User: The target is the PerC family transcriptional regulator from Hafnia alvei.

Target sequence: MTNKIAQRHNSVLRYIQKTPHVTARLLRIALPLTPKDIQQTLSLLSRREYVLRGAARGHHTYTITTLGVEWLQENCPTNLTPERMQRLDKCRRQAEQLESLGFWHRAARQWLHVLDLSPDDDARIAAVAQRERCIRMLSQ

Starting minibinder sequence: MSEKLKEALKQFSKEEIEAAMEFVEFLKENPLSTVQALLSLAKMAREKGLNPVRVHRIVEAIQKDMNQ

Modelled complex:
């Protein structure tokens, strides 16, 4: 199973989570996916019971299920729960403290934990940049 | 309860229907976000030994009937 297919499933399912009772037409407008990819994804999500298929005005509608929500939490943990935010803040503070003490190798390692906890691409890019800075300090 | 709802519920067990009705009443007293509600539904259904997706289908049918 390729990462591209999993990312497609994530994108569609997250949109359905935000927009209950959505139609395939709205998904085609909102997401950068072909109509064929949308239909294939909706079929798969329905077979796995991650969405419920209903009907409104002659069109199928889609709503996320409990299984779909749980799948997103396990496989795409981009939600910022209070607990995850606390862990992220703790890891950042630990990395910064290690830097202030000159422990660049340990700080770089701690920035990897920050990367693992990061909720989005911008936060991940920032964590990588901080780690790279720590590595540059080691060569000086 | 409408005749359309009664027909939709024939495929479900008494236990599933009772659990779904209980959950709908819970939601009236305890407003939750969609994610919070679905996670709570899953917990309640599993504690009762029921399939969460089947109970969710009943909850959706009840809520649709209430909105018509």
């Amino acid at each position: 199973m390729t990462n591209k297919i999993a990312q497609r499933h994530n994108s569609v399912l997250r949109y359905i989570q935000k927009t209950p009772h959505v139609t395939a037409r709205l998904l085609r407008i909102a997401l950068p996916l072909t109509p064929k990819d949308i239909q294939q994804t909706l079929s798969l999500l329905s077979r796995r019971e991650y969405v419920l298929r209903g009907a409104a005005r002659g069109h199928h509608t889609y709503t996320i299920t409990t299984l779909g929500v749980e799948w997103l939490q396990e496989n795409c943990p981009t939600n910022l729960t209070p607990e995850r935010m606390q862990r992220l803040d703790k890891c950042r503070r630990q990395a910064e403290q290690l830097e202030s003490l000159g422990f660049w190798h340990r700080a770089a390692r701690q920035w990897l934990h920050v990367l693992d906890l990061s909720p989005d691409d911008d936060a991940r890019i920032a964590a990588v940049a901080q780690r790279e800075r720590c590595i540059r300090m080691l060569s000086q | 309860m409408s005749e359309k709802l009664k027909e939709a519920l024939k495929q479900f067990s008494k236990e599933e229907i009772e659990a779904a009705m209980e959950f709908v009443e819970f939601l009236k007293e305890n407003p939750l976000s969609t994610v919070q509600a679905l996670l709570s539904l899953a917990k309640m259904a599993r504690e009762k030994g029921l399939n969460p997706v089947r109970v969710h289908r009943i909850v959706e049918a009840i809520q649709k009937d209430m909105n018509q």

Model: All structures and binding effects discussed here are computed predictions rather than experimental measurements.

User: What does T34H do to the strength of the complex?

Model: It is predicted to strengthen it. The starting design has no reliable placement on the target, whereas the mutant docks with H34, in the binder's third helix, against the target's loop residue P20. A histidine ring plausibly offers proline a broader surface than threonine can. T34H becomes the running best.

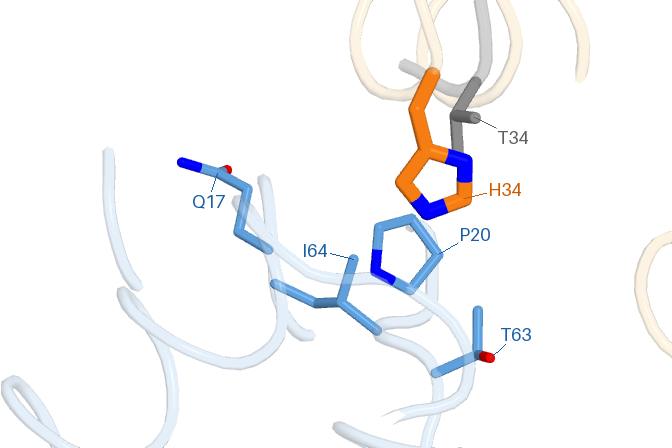
T34H near target Q17, P20, T63 and I64, with the old side chain gray, the new one orange and target residues blue. Only one of the repeated predictions is pictured each time, with dashes for its possible hydrogen bonds; the text goes by what most predictions agree on, which may be fewer bonds.

User: Does A42S+K64E compromise recognition of the target?

Model: Yes, predicted recognition suffers badly, and the mutant has no dependable pose. Binder A42, in the third helix, rests against target T66, while binder K64, in the fourth, only grazes target A55. A hydroxyl may fit poorly at the first site, but the charge reversal comes with it, so neither can be blamed alone.

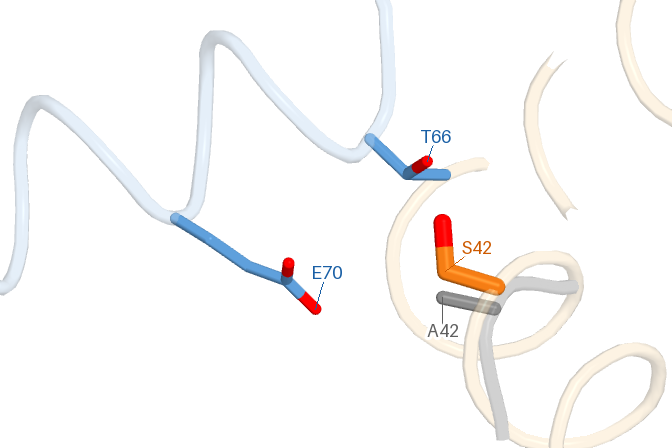
A42S, overlaid on the earlier pose, with target T66 and E70.

User: I need a binder at least as good as the running best. Does L38N clear that bar?

Model: No, it is predicted to fall far short. Binder L38, in the third helix, lies against target I64 and T66, and with asparagine no convincing complex emerges. A shorter, polar side chain probably cannot replace leucine's hydrophobic packing.

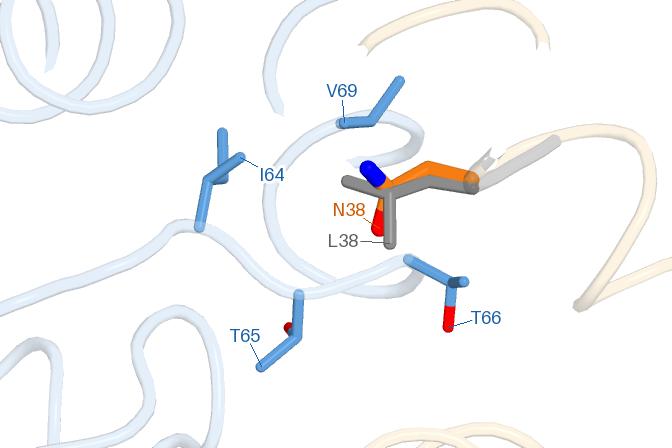
L38N, overlaid on the earlier pose, with target I64, T65, T66 and V69.

User: Does the A42Q mutant hold on to the target more tightly?

Model: Seemingly not; its modelled grip loosens greatly. Alanine's contact with target T66 gives way to an uncertain pose. This mutation comes alone, so position 42 itself matters, perhaps because only a small side chain lets the helix sit close.

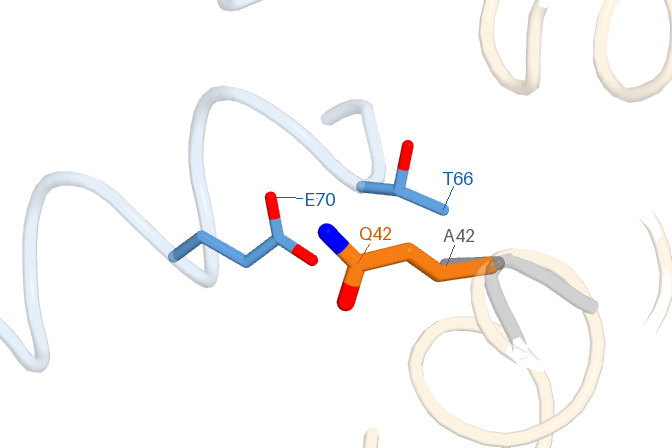
A42Q, overlaid on the earlier pose, with target T66 and E70.

User: How does R46E affect the strength of the complex?

Model: It weakens it sharply in the predictions. Binder R46, in the third helix, forms a salt bridge with target E70, and the mutant has no settled placement. Glutamate removes the positive partner and would put like charges face to face.

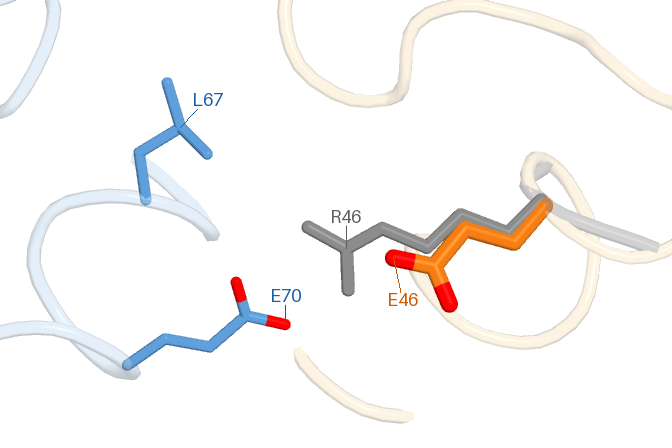
R46E, overlaid on the earlier pose, with target L67 and E70.

User: Is recognition compromised by L38Y?

Model: Yes, predicted recognition is severely compromised. Leucine's packing on target I64 and T66 goes, with no reliable pose to replace it. Since both a smaller amide and a larger aromatic ring do badly, the site seems to favor a nonpolar side chain of about leucine's shape.

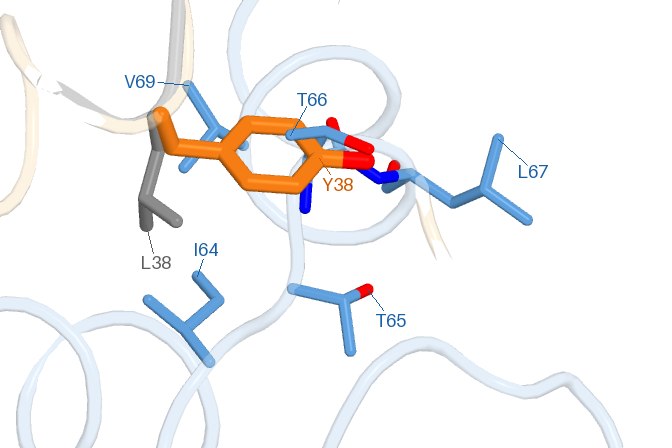
L38Y, overlaid on the earlier pose, with target I64, T65, T66, L67 and V69.

User: Does Q36K+V53Y at least match the running best?

Model: No, it is predicted to fall short, though it still docks. Binder position 36, in the third helix, has no consistent target contact before or after. In the fourth helix, V53 touches target E49, T65 and L67; tyrosine keeps E49 and T65 but trades L67 for L52. Losing that fit against L67 is a plausible cause, although the mutations are not separated.

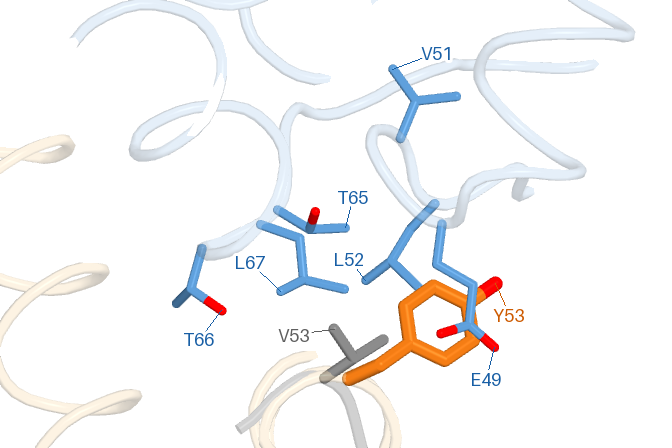
V53Y with target E49, V51, L52, T65, T66 and L67.

User: Does R46L give a tighter hold?

Model: Seemingly not; the computed hold is far looser, and the pose becomes uncertain. Leucine suits a helix but cannot pair with target E70. It carries no negative charge, which suggests that losing arginine's interaction is costly even without repulsion.

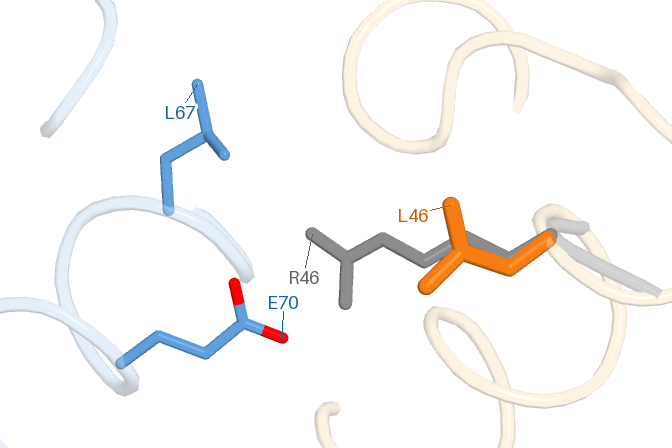
R46L, overlaid on the earlier pose, with target L67 and E70.

User: What does A42K+R46Y do to the strength of the complex?

Model: It is predicted to weaken it greatly, leaving no trustworthy pose. The pair replaces both the small residue against target T66 and the partner of target E70. A positive charge one helical turn away evidently does not compensate, though each mutation's share of the loss is unknown.

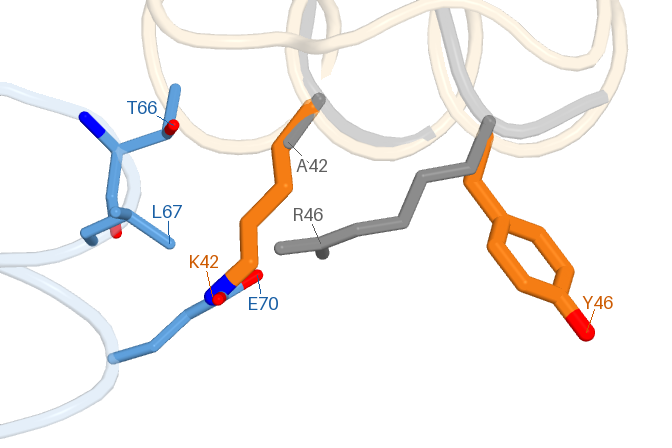
A42K+R46Y, overlaid on the earlier pose, with target T66, L67 and E70.

User: Does N51H+E60M compromise recognition?

Model: No, predicted recognition improves greatly. In the binder's loop before the fourth helix, N51 has no consistent contact, whereas H51 hydrogen-bonds to target E49. Within that helix, E60 hydrogen-bonds to target H21, while M60 only brushes target H21, L52 and T63.

Other contacts shift too. Binder L41 gains target T66, binder H56 moves from target L52 to T65 and T66, and binder H34 leaves target P20. The new hydrogen bond and this reseating may both help, but neither mutation can claim the gain alone. Both join T34H in the running best.

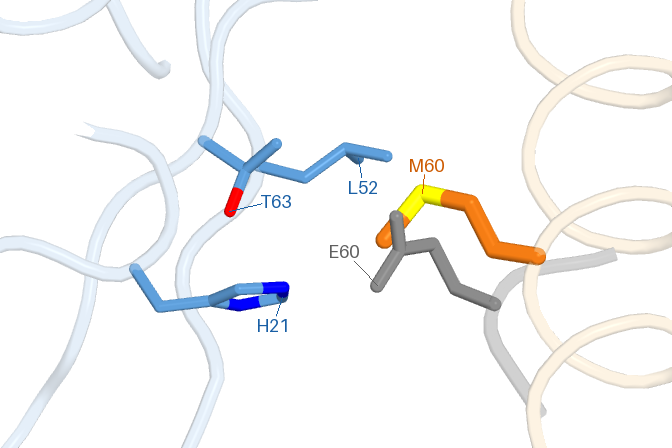
E60M with target H21, L52 and T63.

User: I need something no worse than that running best. Does R46N qualify?

Model: No, it falls far below in the predictions, with no dependable docking. Asparagine can form hydrogen bonds, but it is short and neutral. Polarity alone apparently cannot replace the salt bridge to target E70.

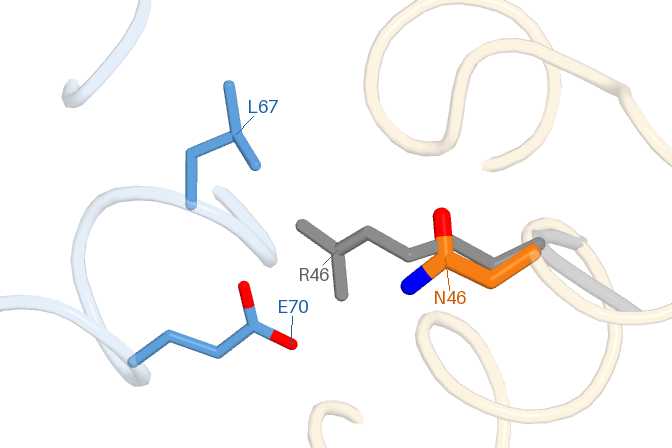
R46N, overlaid on the earlier pose, with target L67 and E70.

User: Does the R46K mutant hold on more tightly?

Model: Seemingly not; its predicted grip loosens, though less than with the other replacements here. Lysine keeps the salt bridge to target E70, supporting the importance of positive charge. The contacts do not explain the remaining gap; arginine's longer reach and broad guanidinium group may suit the carboxylate better.

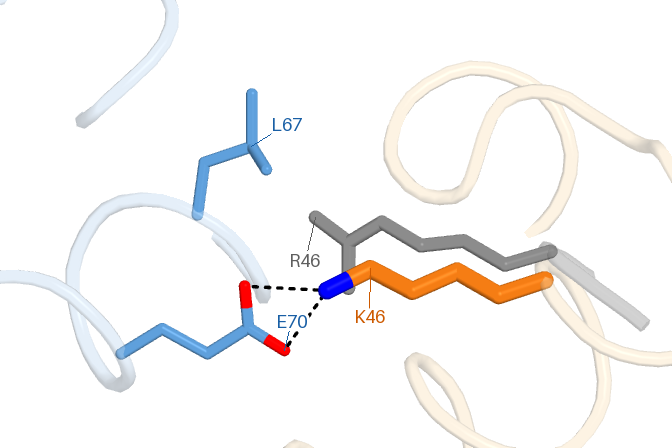
R46K with target L67 and E70.

User: What does L41F+P52S do to the complex?

Model: It weakens the modelled complex greatly, and no clear pose remains. Binder L41, in the third helix, sits against target T66, which P52, at the start of the fourth, lightly touches. Phenylalanine may crowd that spot, or serine may loosen the start of the helix; this mutant cannot distinguish the two.

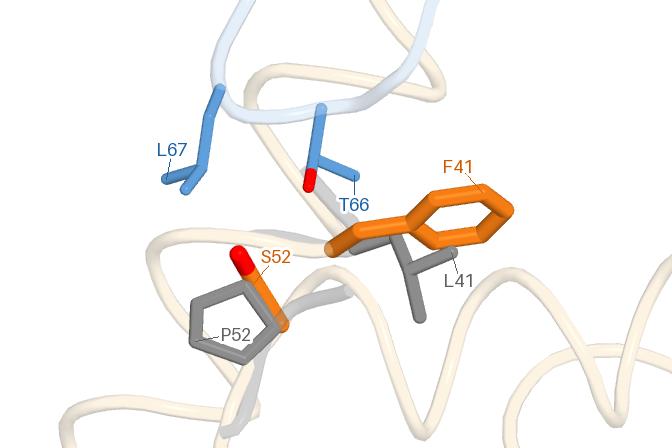
L41F+P52S, overlaid on the earlier pose, with target T66 and L67.

User: Does A42K on its own compromise recognition?

Model: Yes, predicted recognition is badly compromised, even with binder R46 intact. Alanine's packing on target T66 is again replaced by an uncertain pose. Along with glutamine, and less conclusively serine, this points to a snug site favoring a small nonpolar residue.

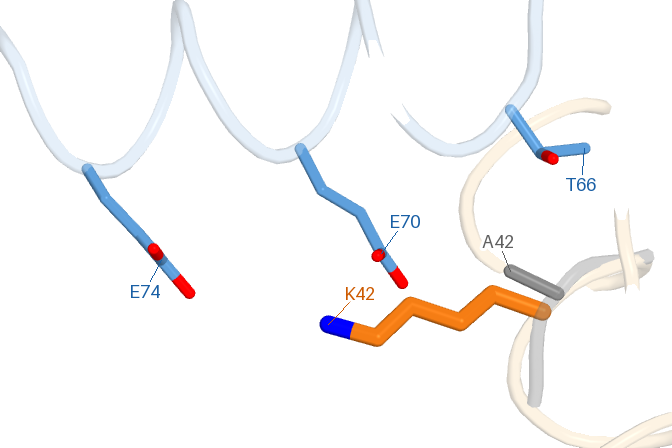
A42K, overlaid on the earlier pose, with target T66, E70 and E74.

User: Does H34Y+L41H reach the standard of the running best?

Model: No, it is predicted to fall far short. Binder H34 only skims target Q17 and I64, whereas tyrosine lies against target P20 and T63 and hydrogen-bonds to the I64 backbone. However, H41 retains just a trace of leucine's contact with target T66.

Binder L38 also loses target V69, L39 loses target Q73, and H56 gives up target T66 while gaining L52. The new contacts at 34 seem not to repay the lost central packing, though either mutation could cause the shift.

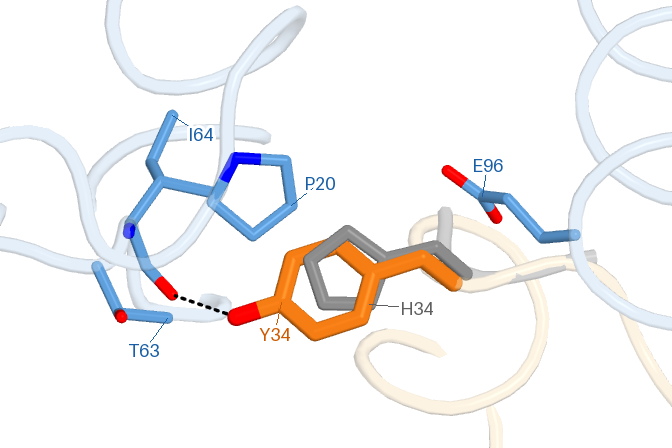
H34Y, with the old binder overlaid on the new pose, near target P20, T63, I64 and E96.

User: Does L39K tighten the binder's hold?

Model: Seemingly not; the predicted hold is much looser. Binder L39, in the third helix, packs against target V69, E70 and Q73, while lysine only grazes V69 and Q73. Binder L41 loses target T66, and H56 slips from target T65 and T66 to L52. Binder H34 and P52 gain packing on target P20 and T66, respectively, without making up the loss. Despite the nearby glutamate, this site appears to favor hydrophobic bulk over charge.

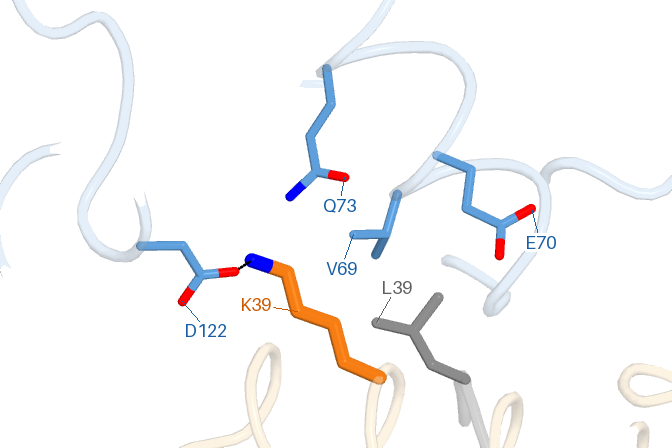
L39K with target V69, E70, Q73 and D122.

User: What does P52E do to the strength of the complex?

Model: It is predicted to weaken it sharply, leaving no reliable placement. Proline's faint contact with target T66 hardly explains so large an effect. Its rigid ring may help shape the start of the binder's fourth helix, which would also fit the earlier mutant containing P52S.

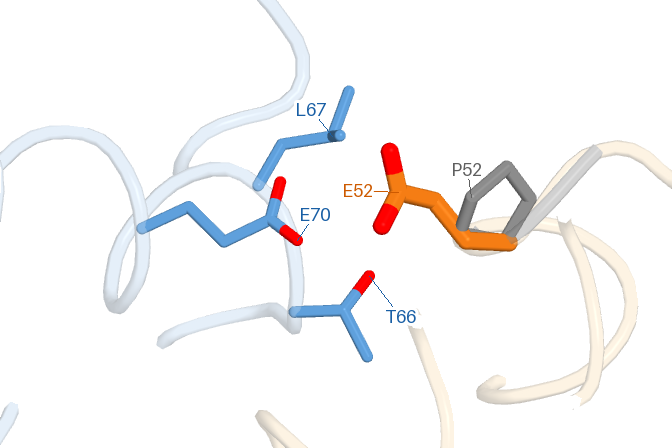
P52E, overlaid on the earlier pose, with target T66, L67 and E70.

User: Does H56Q compromise recognition of the target?

Model: No, predicted recognition improves. Binder H56, in the fourth helix, rests on target T65 and T66. Glutamine keeps the T65 contact and hydrogen-bonds to the backbone of target I64 and T66, probably because its flexible amide can both donate and accept. Binder P52 also settles onto target T66, and V53 onto target L52. H56Q joins the running best.

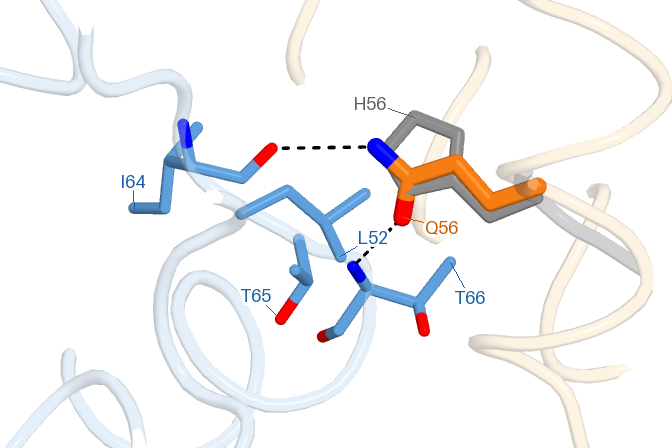
H56Q with target L52, I64, T65 and T66.

User: I need a binder at least as good as this one. Does Q56M clear that bar?

Model: No, it is predicted to fall far short. Methionine packs on target T65 and T66 but lacks glutamine's backbone hydrogen bonds. Binder V53 also loses target L52, and M60 loses target T63. Since the side chains are similar in length, the amide is the likely difference.

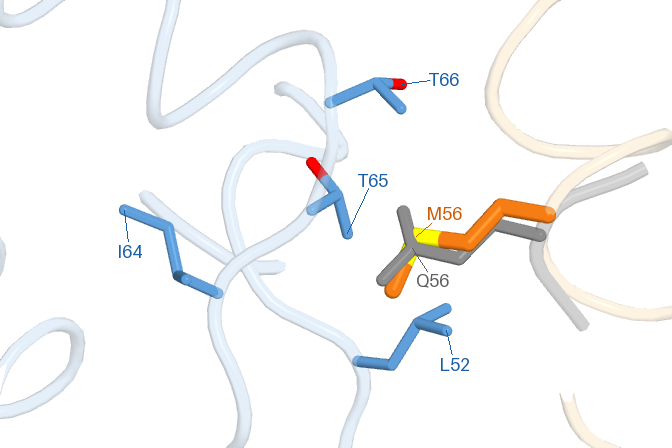
Q56M with target L52, I64, T65 and T66.

User: Which design is best overall?

Model: The one carrying T34H+N51H+H56Q+E60M. It is predicted to bind far better than the starting design, and its modelled interface is confident.

Final sequence: MSEKLKEALKQFSKEEIEAAMEFVEFLKENPLSHVQALLSLAKMAREKGLHPVRVQRIVMAIQKDMNQ

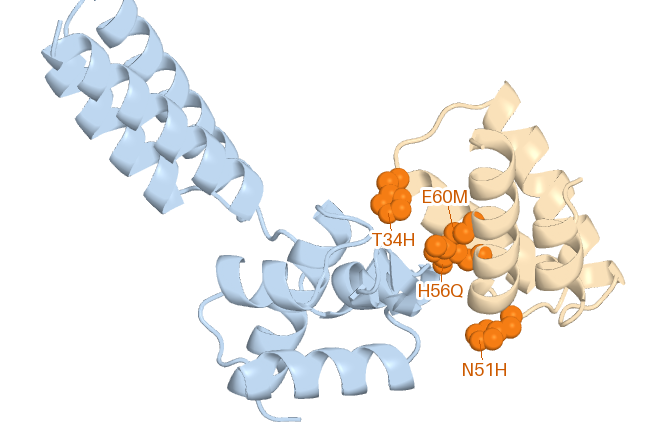
The final complex, with the target pale blue, the binder pale orange and side chains that differ from the start as orange spheres.

User: What does this target want from a binder?

Model: The predictions favor close nonpolar packing around target T66, flanked by well-placed polar partners. In the binder's third helix, that means leucine at 38 against target T66 and V69, leucine at 39 against V69 and Q73, and a small alanine at 42 against T66. Binder L41 also covers T66, and V35 meets target Q17. In the fourth helix, P52 sits on target T66, V53 on L52, T65 and L67, R57 on L52, and M60 on T63.

The favored polar partners are arginine at 46 for target E70, glutamine at 56 for the backbone of target I64 and T66, and histidine at 51 for target E49, although H51 and M60 are only assessed together. Histidine at 34 helps the design dock at first but is not among the final interface's main contacts.

The predictions argue against polar or bulky replacements at binder positions 38 and 42, lysine at 39, giving up arginine at 46 or proline at 52, and losing the amide at 56. Rings at 41 and 53 also look unfavorable, though that evidence comes only from paired mutations.